Side-chain substitutions in a minibinder against a Bet v I/Major latex protein domain

The binder covered a patch of helix, adjoining loops and a few strand residues on its target, a Bet v I/Major latex protein domain-containing protein from leotiomyceta. All structures and binding effects described here, however plausible, were computed and not measured.

Target sequence, possibly one domain of the protein: MAQDHLEEYVCVTREINAPIAGVWGMIAGFGAEKAWYPGCLSLSVEGFDIGSIRTFEYEYPEGEHKGERYTFSEEMTEVDAANHSMTFRVRRPDYPDVIAYGTTVLDSLGPNKMQFRWLANGSPLPDAYMANLRKDLAFRFNQLIDVIAAVVESK

Starting minibinder, 66 residues: MFTEEQKELIREVIEKTKEEGAIVFNPEAVAGNLVISGKSQEVKDLFRENKEEFLEVVEEIIKSFS

The predicted pose of the binder on its target:
């Protein structure tokens, strides 16, 4: 039932000039986000592998919402390591009834080049909220990919 | 306490991922990649058995690469 009515929020596609394994090694480092994730004030991890949950205390480090804080968690619901994809169920305590997922899919474009796709989908929301959510997610996913690219391309 | 044989297995898997182009930047990221990528069930089981010791072993291995 919940899966039948998920709406795409965003799909950000970026290219990074690095081996796919370098990017995968960074994002598959479940629990290491405090070292690189912009805005991560604190992180806790519960469990391991499928079903594990990482919980962020987050503060926007820049942009329109700079300085605003909130808590969110990500439960690892799917992993396909052979195809470099992961899906997380995303939850915010202040929006307990919203269903939201993030999915990262990596594709190799050669020995030193890869494509990074970051998709989000979830519950339909009122149009005004949806417009703001799409804008916020696009900003955030691009910021995260910028940081990932800076790390992996500096190697 | 992990045996020397178990530690060597962890090292072997880390070295294989590094040869594939993985970036070795901190123990948590390396450990997460080893578990999630599923290259060795025994390595996964060691992480499950004692996460703290696993991370210490990974850190020692990472230091040995310099």
């Amino acid at each position: 039932m919940a899966q039948d009515h998920l709406e795409e929020y965003v799909c950000v596609t970026r290219e990074i000039n690095a081996p796919i394994a370098g990017v995968w090694g960074m994002i598959a480092g479940f629990g290491a986000e405090k070292a690189w994730y912009p805005g991560c004030l604190s992180l806790s991890v519960e469990g391991f592998d499928i079903g594990s949950i990482r919980t962020f205390e987050y503060e926007y480090p820049e942009g329109e919402h700079k300085g605003e804080r909130y808590t969110f968690s990500e439960e690892m619901t799917e992993v396909d390591a052979a195809n470099h994809s992961m899906t997380f169920r995303v939850r915010r305590p202040d929006y307990p009834d919203v269903i939201a997922y993030g999915t990262t899919v990596l594709d190799s474009l050669g020995p030193n080049k890869m494509q990074f796709r970051w998709l989000a989908n979830g519950s339909p929301l009122p149009d005004a909220y949806m417009a703001n959510l799409r804008k916020d997610l696009a900003f955030r996913f691009n910021q995260l990919i910028d940081v990932i690219a800076a790390v992996v391309e500096s190697k | 306490m992990f045996t020397e044989e178990q530690k060597e297995l962890i090292r072997e898997v880390i070295e294989k991922t590094k040869e594939e182009g993985a970036i070795v930047f901190n123990p948590e990221a390396v450990a997460g990649n080893l578990v999630i990528s599923g290259k060795s069930q025994e390595v996964k089981d060691l992480f499950r058995e004692n996460k703290e010791e696993f991370l210490e072993v990974v850190e020692e291995i990472i230091k040995s690469f310099s």

The covered surface combined small residues (target G22, G25, A28 and A32), larger hydrophobic ones (target W24, F48, M76, V79 and V152) and the charges of target D49 and K155. The binder met it with its second and third helices and the loop after its first helix. Each variant was made from the best design so far and compared with it. Below, target residues are labelled as such, and all others belong to the binder.

Variant 1. I23G removed a loop side chain that had rested against target V152 and K155. The substitution weakened predicted affinity and was not kept. The variant could not be placed reliably on the target. Glycine probably gave up useful nonpolar contact and made the loop more flexible.

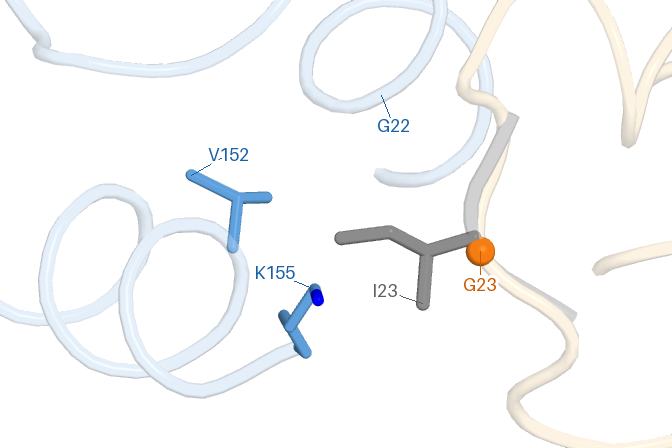
I23G, with the old residue in gray, the new one in orange and target G22, V152 and K155 in blue. Each close-up shows one of several predicted models, with close polar atoms joined by dashes; some don't hold up in repeat predictions, and the text doesn't count them.

Variant 2. A22E, I23V and F25L changed the loop together. A22 had grazed target A21 and G22, I23 had lain against target V152 and K155, and F25 had brushed target W36. This binder outperformed the starting design in the predictions, and all three substitutions were carried forward. V23 retained both partners, L25 still brushed target W36, and E22 added a faint contact with target G25. Such similar contacts did not reveal which substitution helped.

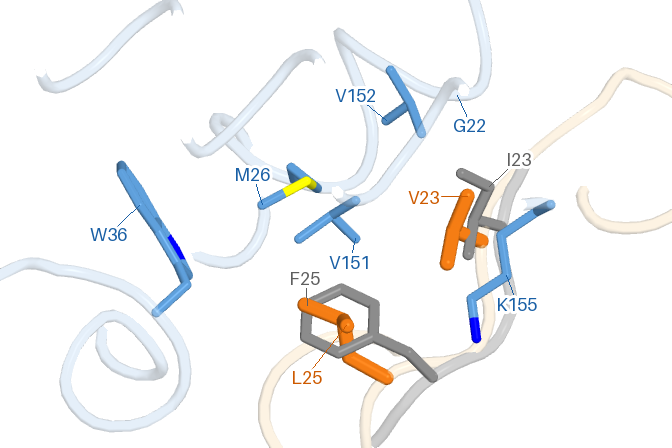
I23V and F25L beside target G22, M26, W36, V152 and K155.

Variant 3. V23I restored isoleucine where valine had contacted target V152 and K155. It was expected to weaken the complex, so valine stayed. Isoleucine met target G22 and K155 but left target V152. Elsewhere, E22 settled against target G25 and V35 against target D49, while N33 lost its contact with target G25. The extra methyl group apparently shifted the fit well beyond its own position.

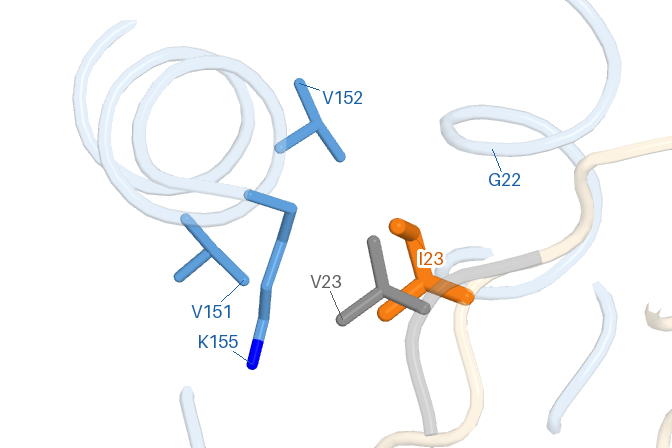
V23I beside target G22, V151, V152 and K155.

Variant 4. E22V, E28I and G32T introduced three beta-branched residues. E22 had skimmed target A21, G22 and G25; in the second helix, E28 had leaned on target A32, and G32 had just reached target A28, G29 and F30. The computed verdict was strongly detrimental, with no dependable binding geometry. Threonine may have crowded the target loop, but its effect could not be separated from the others.

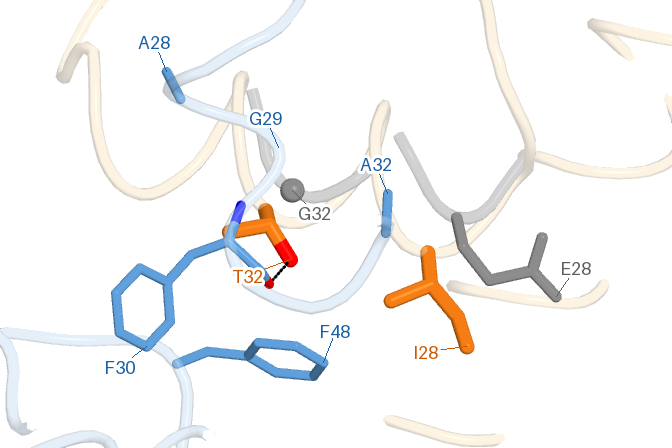
G32T and E28I with target A28, G29, F30, A32 and F48.

Variant 5. E22L replaced the glutamate that lightly touched target A21, G22 and G25. Predicted affinity fell sharply. Leucine pressed against target G25 and V23 gained contact with target G22, but the backbone hydrogen bond between N33 and target A28 disappeared. The added packing in the loop may have come at the cost of seating the second helix properly.

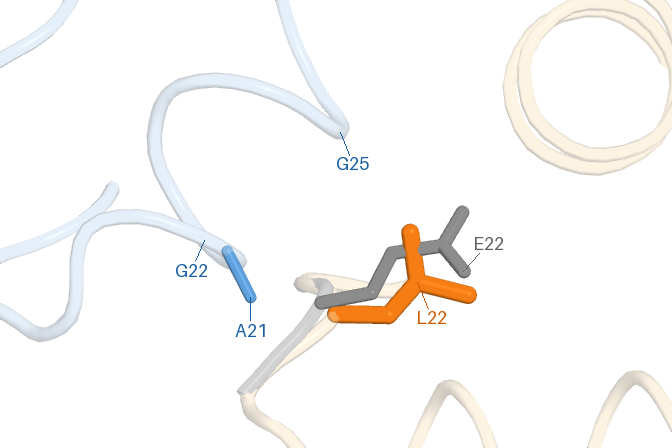
E22L near target A21, G22 and G25.

Variant 6. E22V, V23L and I36L were combined. E22 had skimmed target A21, G22 and G25, V23 had met target V152 and K155, and I36, in the second helix, had nestled among target A28, M76 and V79. The modelled binder fell far short of the best design so far and had no well-defined position on the target. Leucine branches farther from the backbone than valine or isoleucine and may have fitted poorly, although no single substitution could be blamed.

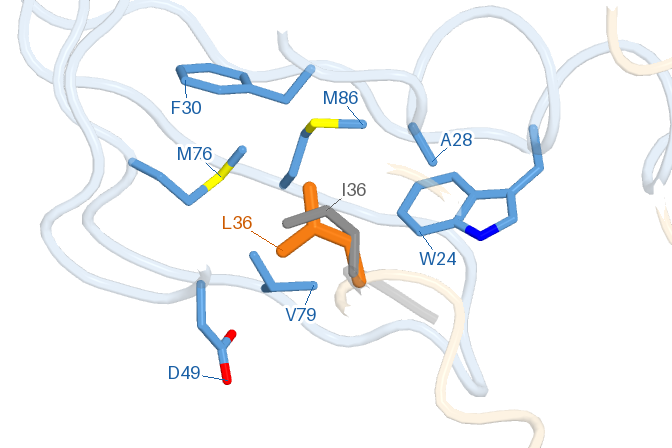
I36L among target W24, A28, F30, M76, V79 and M86.

Variant 7. K18Y and E20L replaced two charges in the first helix. K18 had made no lasting contact, and E20 had only grazed target P19 and A21. The pair was expected to weaken the complex greatly, and no reliable bound structure emerged. The old contacts did not explain this; exchanging charged residues for more hydrophobic ones may have disturbed the binder itself.

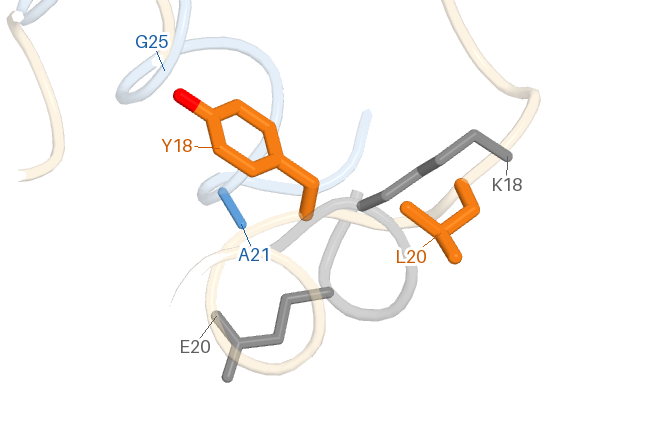
K18Y and E20L with target A21 and G25.

Variant 8. A29S added a hydroxyl to a second-helix alanine in light contact with target G25, G29 and A32. The predicted effect was severely detrimental, leaving the binding mode uncertain. A polar group facing this largely nonpolar patch might have had to shed water without gaining a hydrogen bond in return.

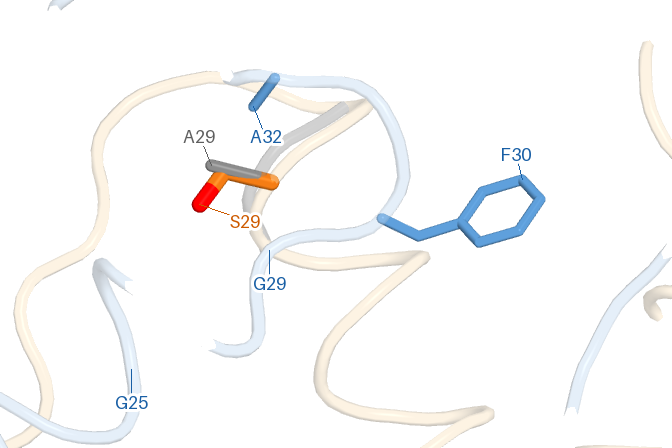
A29S facing target G25, G29, F30 and A32.

Variant 9. V23F, N33E and I36V altered three interface residues. V23 had contacted target V152 and K155, and I36 target A28, M76 and V79. N33 had lain over target G25 and A28, with a backbone hydrogen bond to the latter. Computed affinity dropped steeply, and new contacts could not be assigned. Added bulk at 23, a charge at 33 and reduced filling at 36 were all possible causes.

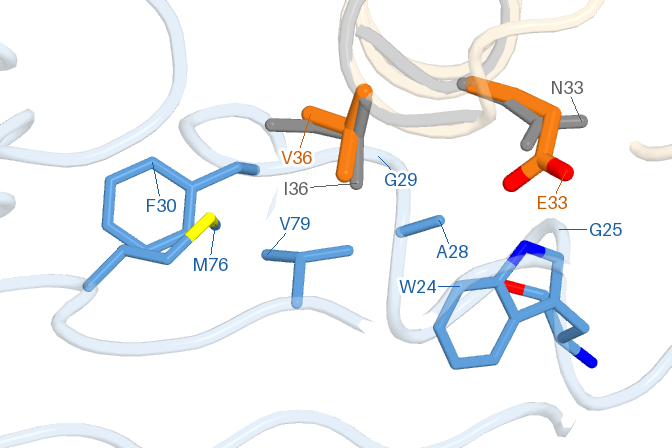
I36V and N33E laid onto the earlier design's pose, with target G25, A28, M76 and V79.

Variant 10. V23I and V35L enlarged two valines, the first against target V152 and K155 and the second, in the second helix, against target F48. This binder was predicted to underperform the best design so far by a wide margin, and its placement was unresolved. Because V23I alone had cost less, V35L probably added to the damage.

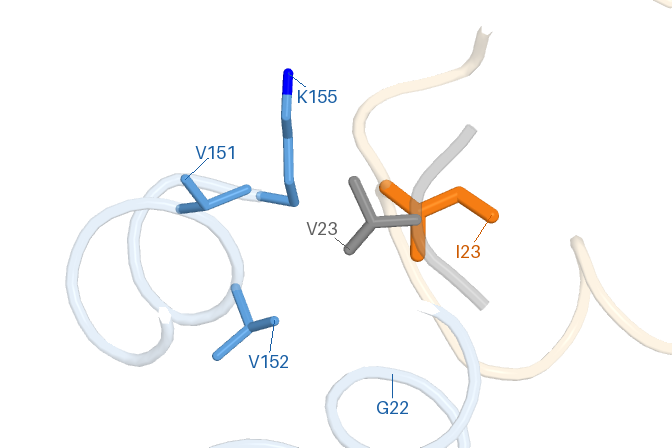
V23I laid onto the earlier design's pose, with target G22, V151, V152 and K155.

Variant 11. G32W was paired with K44N. G32 had lightly touched target A28, G29 and F30, while K44, in the third helix, had lain along target F48 and formed a salt bridge with target D49. The complex was expected to be much weaker, and no trustworthy arrangement was found. Tryptophan may have lacked room, and the short, neutral asparagine could not supply a salt bridge, but neither was tested alone.

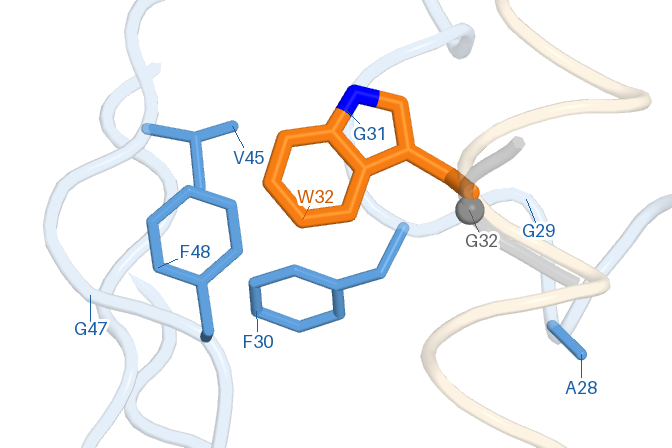
G32W with target A28, G29, F30, G31 and F48.

Variant 12. T17L changed a first-helix residue that had no persistent contact with the target. The computed verdict was strongly unfavorable, and the binder found no clear seat. Interface contacts offered no explanation, though an effect on the binder's fold or the nearby loop was possible.

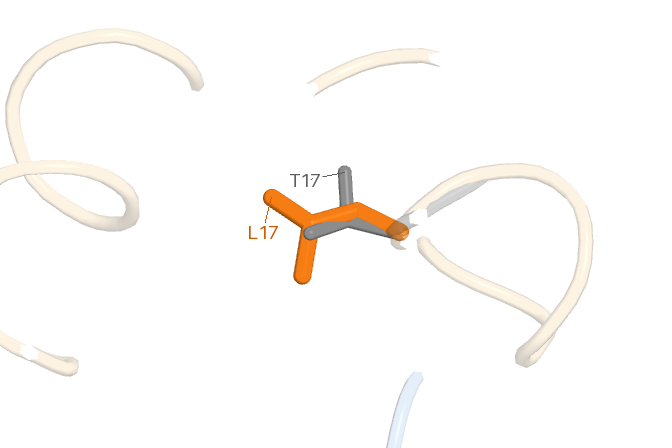
T17L, with no target residue close enough to be drawn.

Variant 13. E22A restored the original alanine where glutamate had skimmed target A21, G22 and G25. Predicted affinity improved, and this became the best design so far. Alanine made only faint contact with target A21 and G22. Since leucine had also fared worse than glutamate, a small side chain seemed to suit this approach to the target helix. The gain in variant 2 had therefore probably come despite A22E.

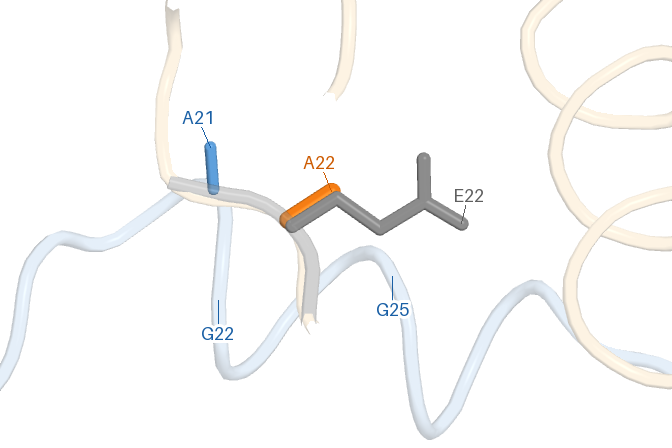
E22A near target A21, G22 and G25.

Variant 14. R48K exchanged basic residues at a third-helix position that rested on target F48. The modelled binder performed about like the best design so far, and arginine was retained. Lysine made the same contact, suggesting that either long side chain could cover the aromatic ring.

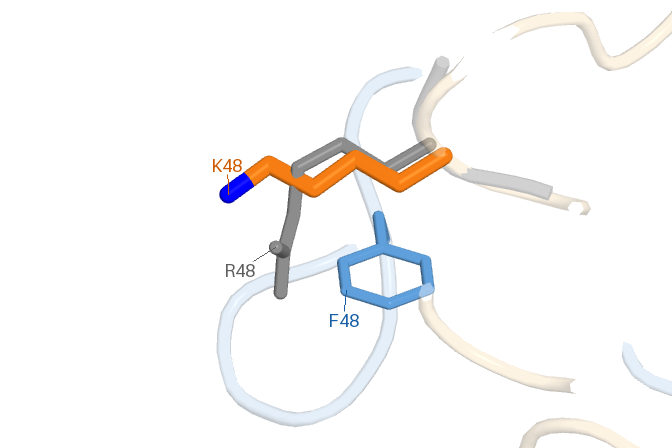
R48K beside target F48.

Variant 15. E28V and I36E removed one charge from the second helix and introduced another. E28 had leaned on target A32, and I36 on target A28, M76 and V79. The pair was expected to weaken the complex severely, and the bound geometry was left in doubt. A carboxylate in the hydrophobic site around position 36 was a likely liability, although E28V may have contributed.

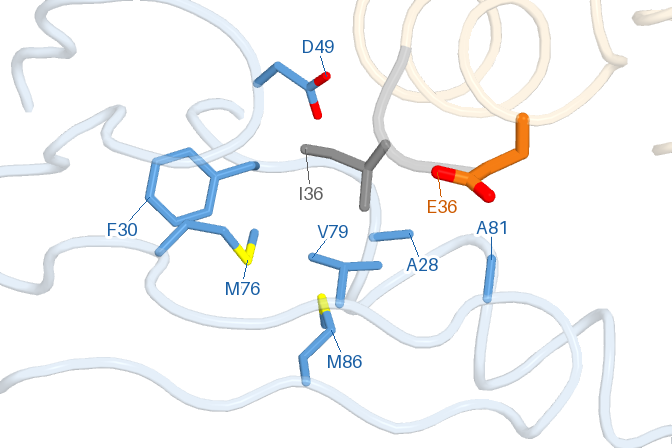
I36E laid onto the earlier design's pose, with target A28, F30, D49, M76 and V79.

Variant 16. S37R replaced the second-helix serine that was hydrogen-bonded to target W24. The predicted effect was highly detrimental, with no credible placement on the target. Arginine was probably too long to reproduce the close hydrogen bond and too bulky for the space that serine had occupied.

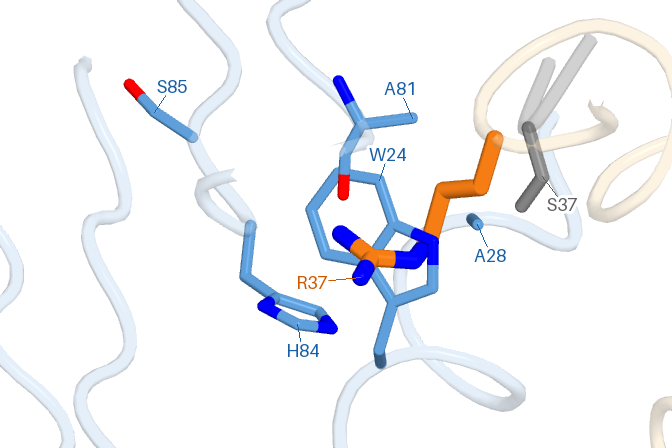
S37R laid onto the earlier design's pose, with target W24, A28, A81, H84 and S85.

Variant 17. L25D and A29M changed two lightly engaged residues: L25 had brushed target W36, and A29 target G25, G29 and A32. Predicted affinity rose, and both were carried forward. D25 formed a salt bridge with target K155 and M29 settled against target M26, while G21 lost its backbone hydrogen bond to target G22 and V23 its contact with target V152. The new interactions apparently outweighed the losses, though neither substitution was isolated. The tolerance of methionine suggested that serine's difficulty at 29 had been polarity more than size.

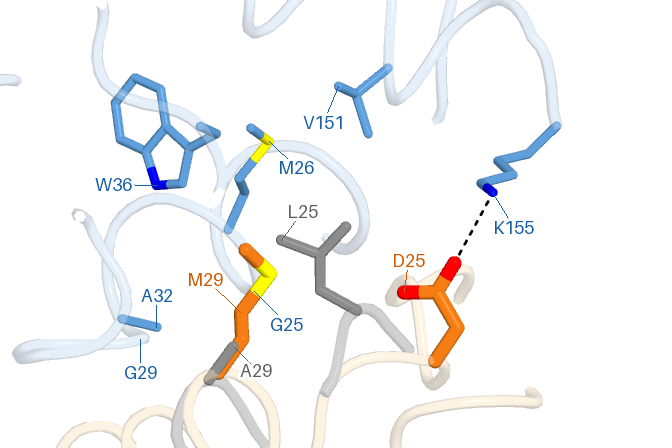
A29M and L25D with target G25, M26, A32, W36 and K155.

Variant 18. E20K, N26F and I36L were made together. E20 had grazed target P19 and A21, the loop residue N26 had just reached target A32 and A35, and I36 had sat against target A28, M76 and V79. In the predictions this binder trailed far behind the best design so far, and its contacts could not be established. Every variant altering I36 had now fared badly, but always with other substitutions present.

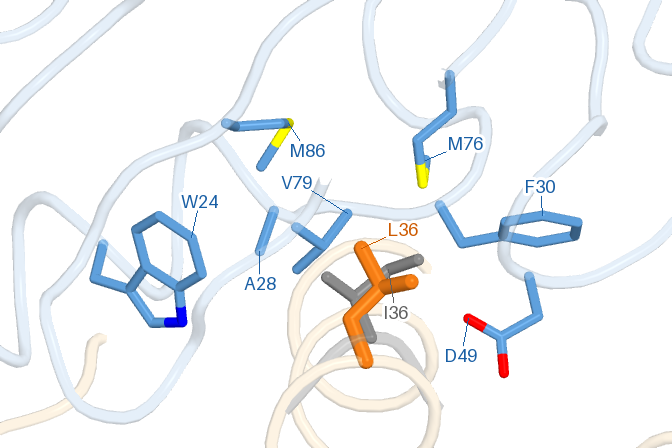
I36L with target W24, A28, F30, M76, V79 and M86.

Variant 19. N33V replaced the asparagine that covered target G25 and A28 and shared a backbone hydrogen bond with the latter. The substitution was expected to weaken the complex greatly and was not kept. Valine still contacted both residues, and M29 gained contact with target G25, but the hydrogen bond was gone. Because that bond joined backbone atoms, the branched side chain probably broke it indirectly, by changing how the helix sat. The same bond had been lost in variant 5.

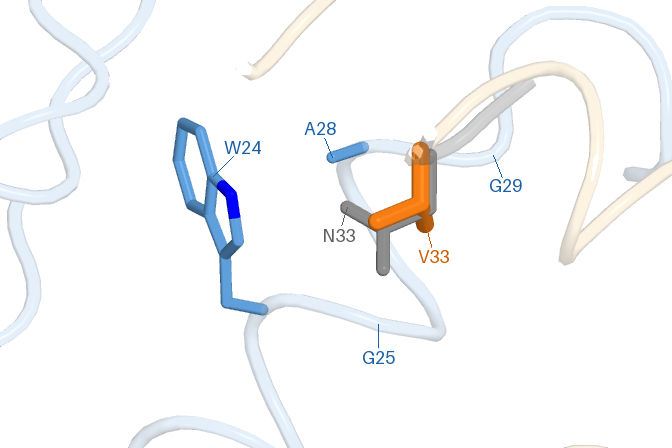
N33V with target W24, G25, A28 and G29.

The best design overall was variant 17, which differed from the start by I23V, F25D and A29M. It was predicted to bind far better than the starting design, and its interface was modelled with confidence.

Final sequence: MFTEEQKELIREVIEKTKEEGAVVDNPEMVAGNLVISGKSQEVKDLFRENKEEFLEVVEEIIKSFS

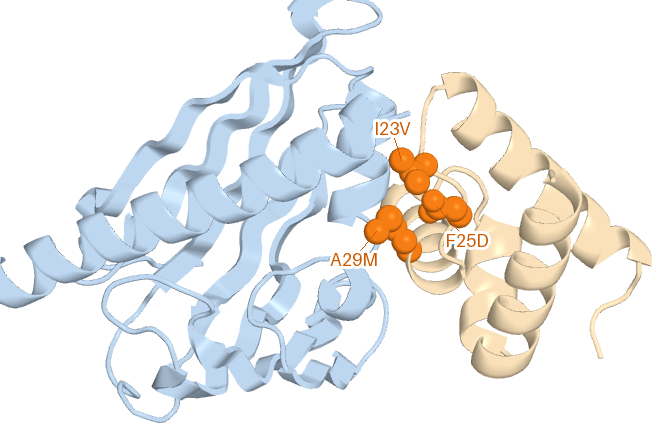
The whole final complex, with the target in pale blue, the binder in pale orange and the side chains that differ from the start as orange spheres.

The predictions favored a binder whose second helix lay close against the target. Asparagine at 33 preserved the backbone hydrogen bond to target A28, and a small polar serine at 37 bonded to target W24; single substitutions supported both choices. Isoleucine at 36 against target A28, M76 and V79, valine at 35 against target F48, glutamate at 28 against target A32 and glycine at 32 were also retained, though on the weaker evidence of combined substitutions. In the third helix, K44, F47 and R48 gathered around target F48, with K44 also pairing with target D49 and lysine serving about equally well at 48.

In the loop, the predictions preferred a small alanine at 22 and a compact, hydrophobic valine at 23. They also favored the combination of an acidic residue at 25, paired with target K155, and a flexible nonpolar methionine at helix position 29, reaching target M26. They disfavored leucine at 22, glycine at 23, serine at 29, valine at 33 and arginine at 37, as well as the hydrophobic replacements tried in the first helix. Extra nonpolar contact did not pay in either variant where the backbone hydrogen bond to target A28 was seen to break.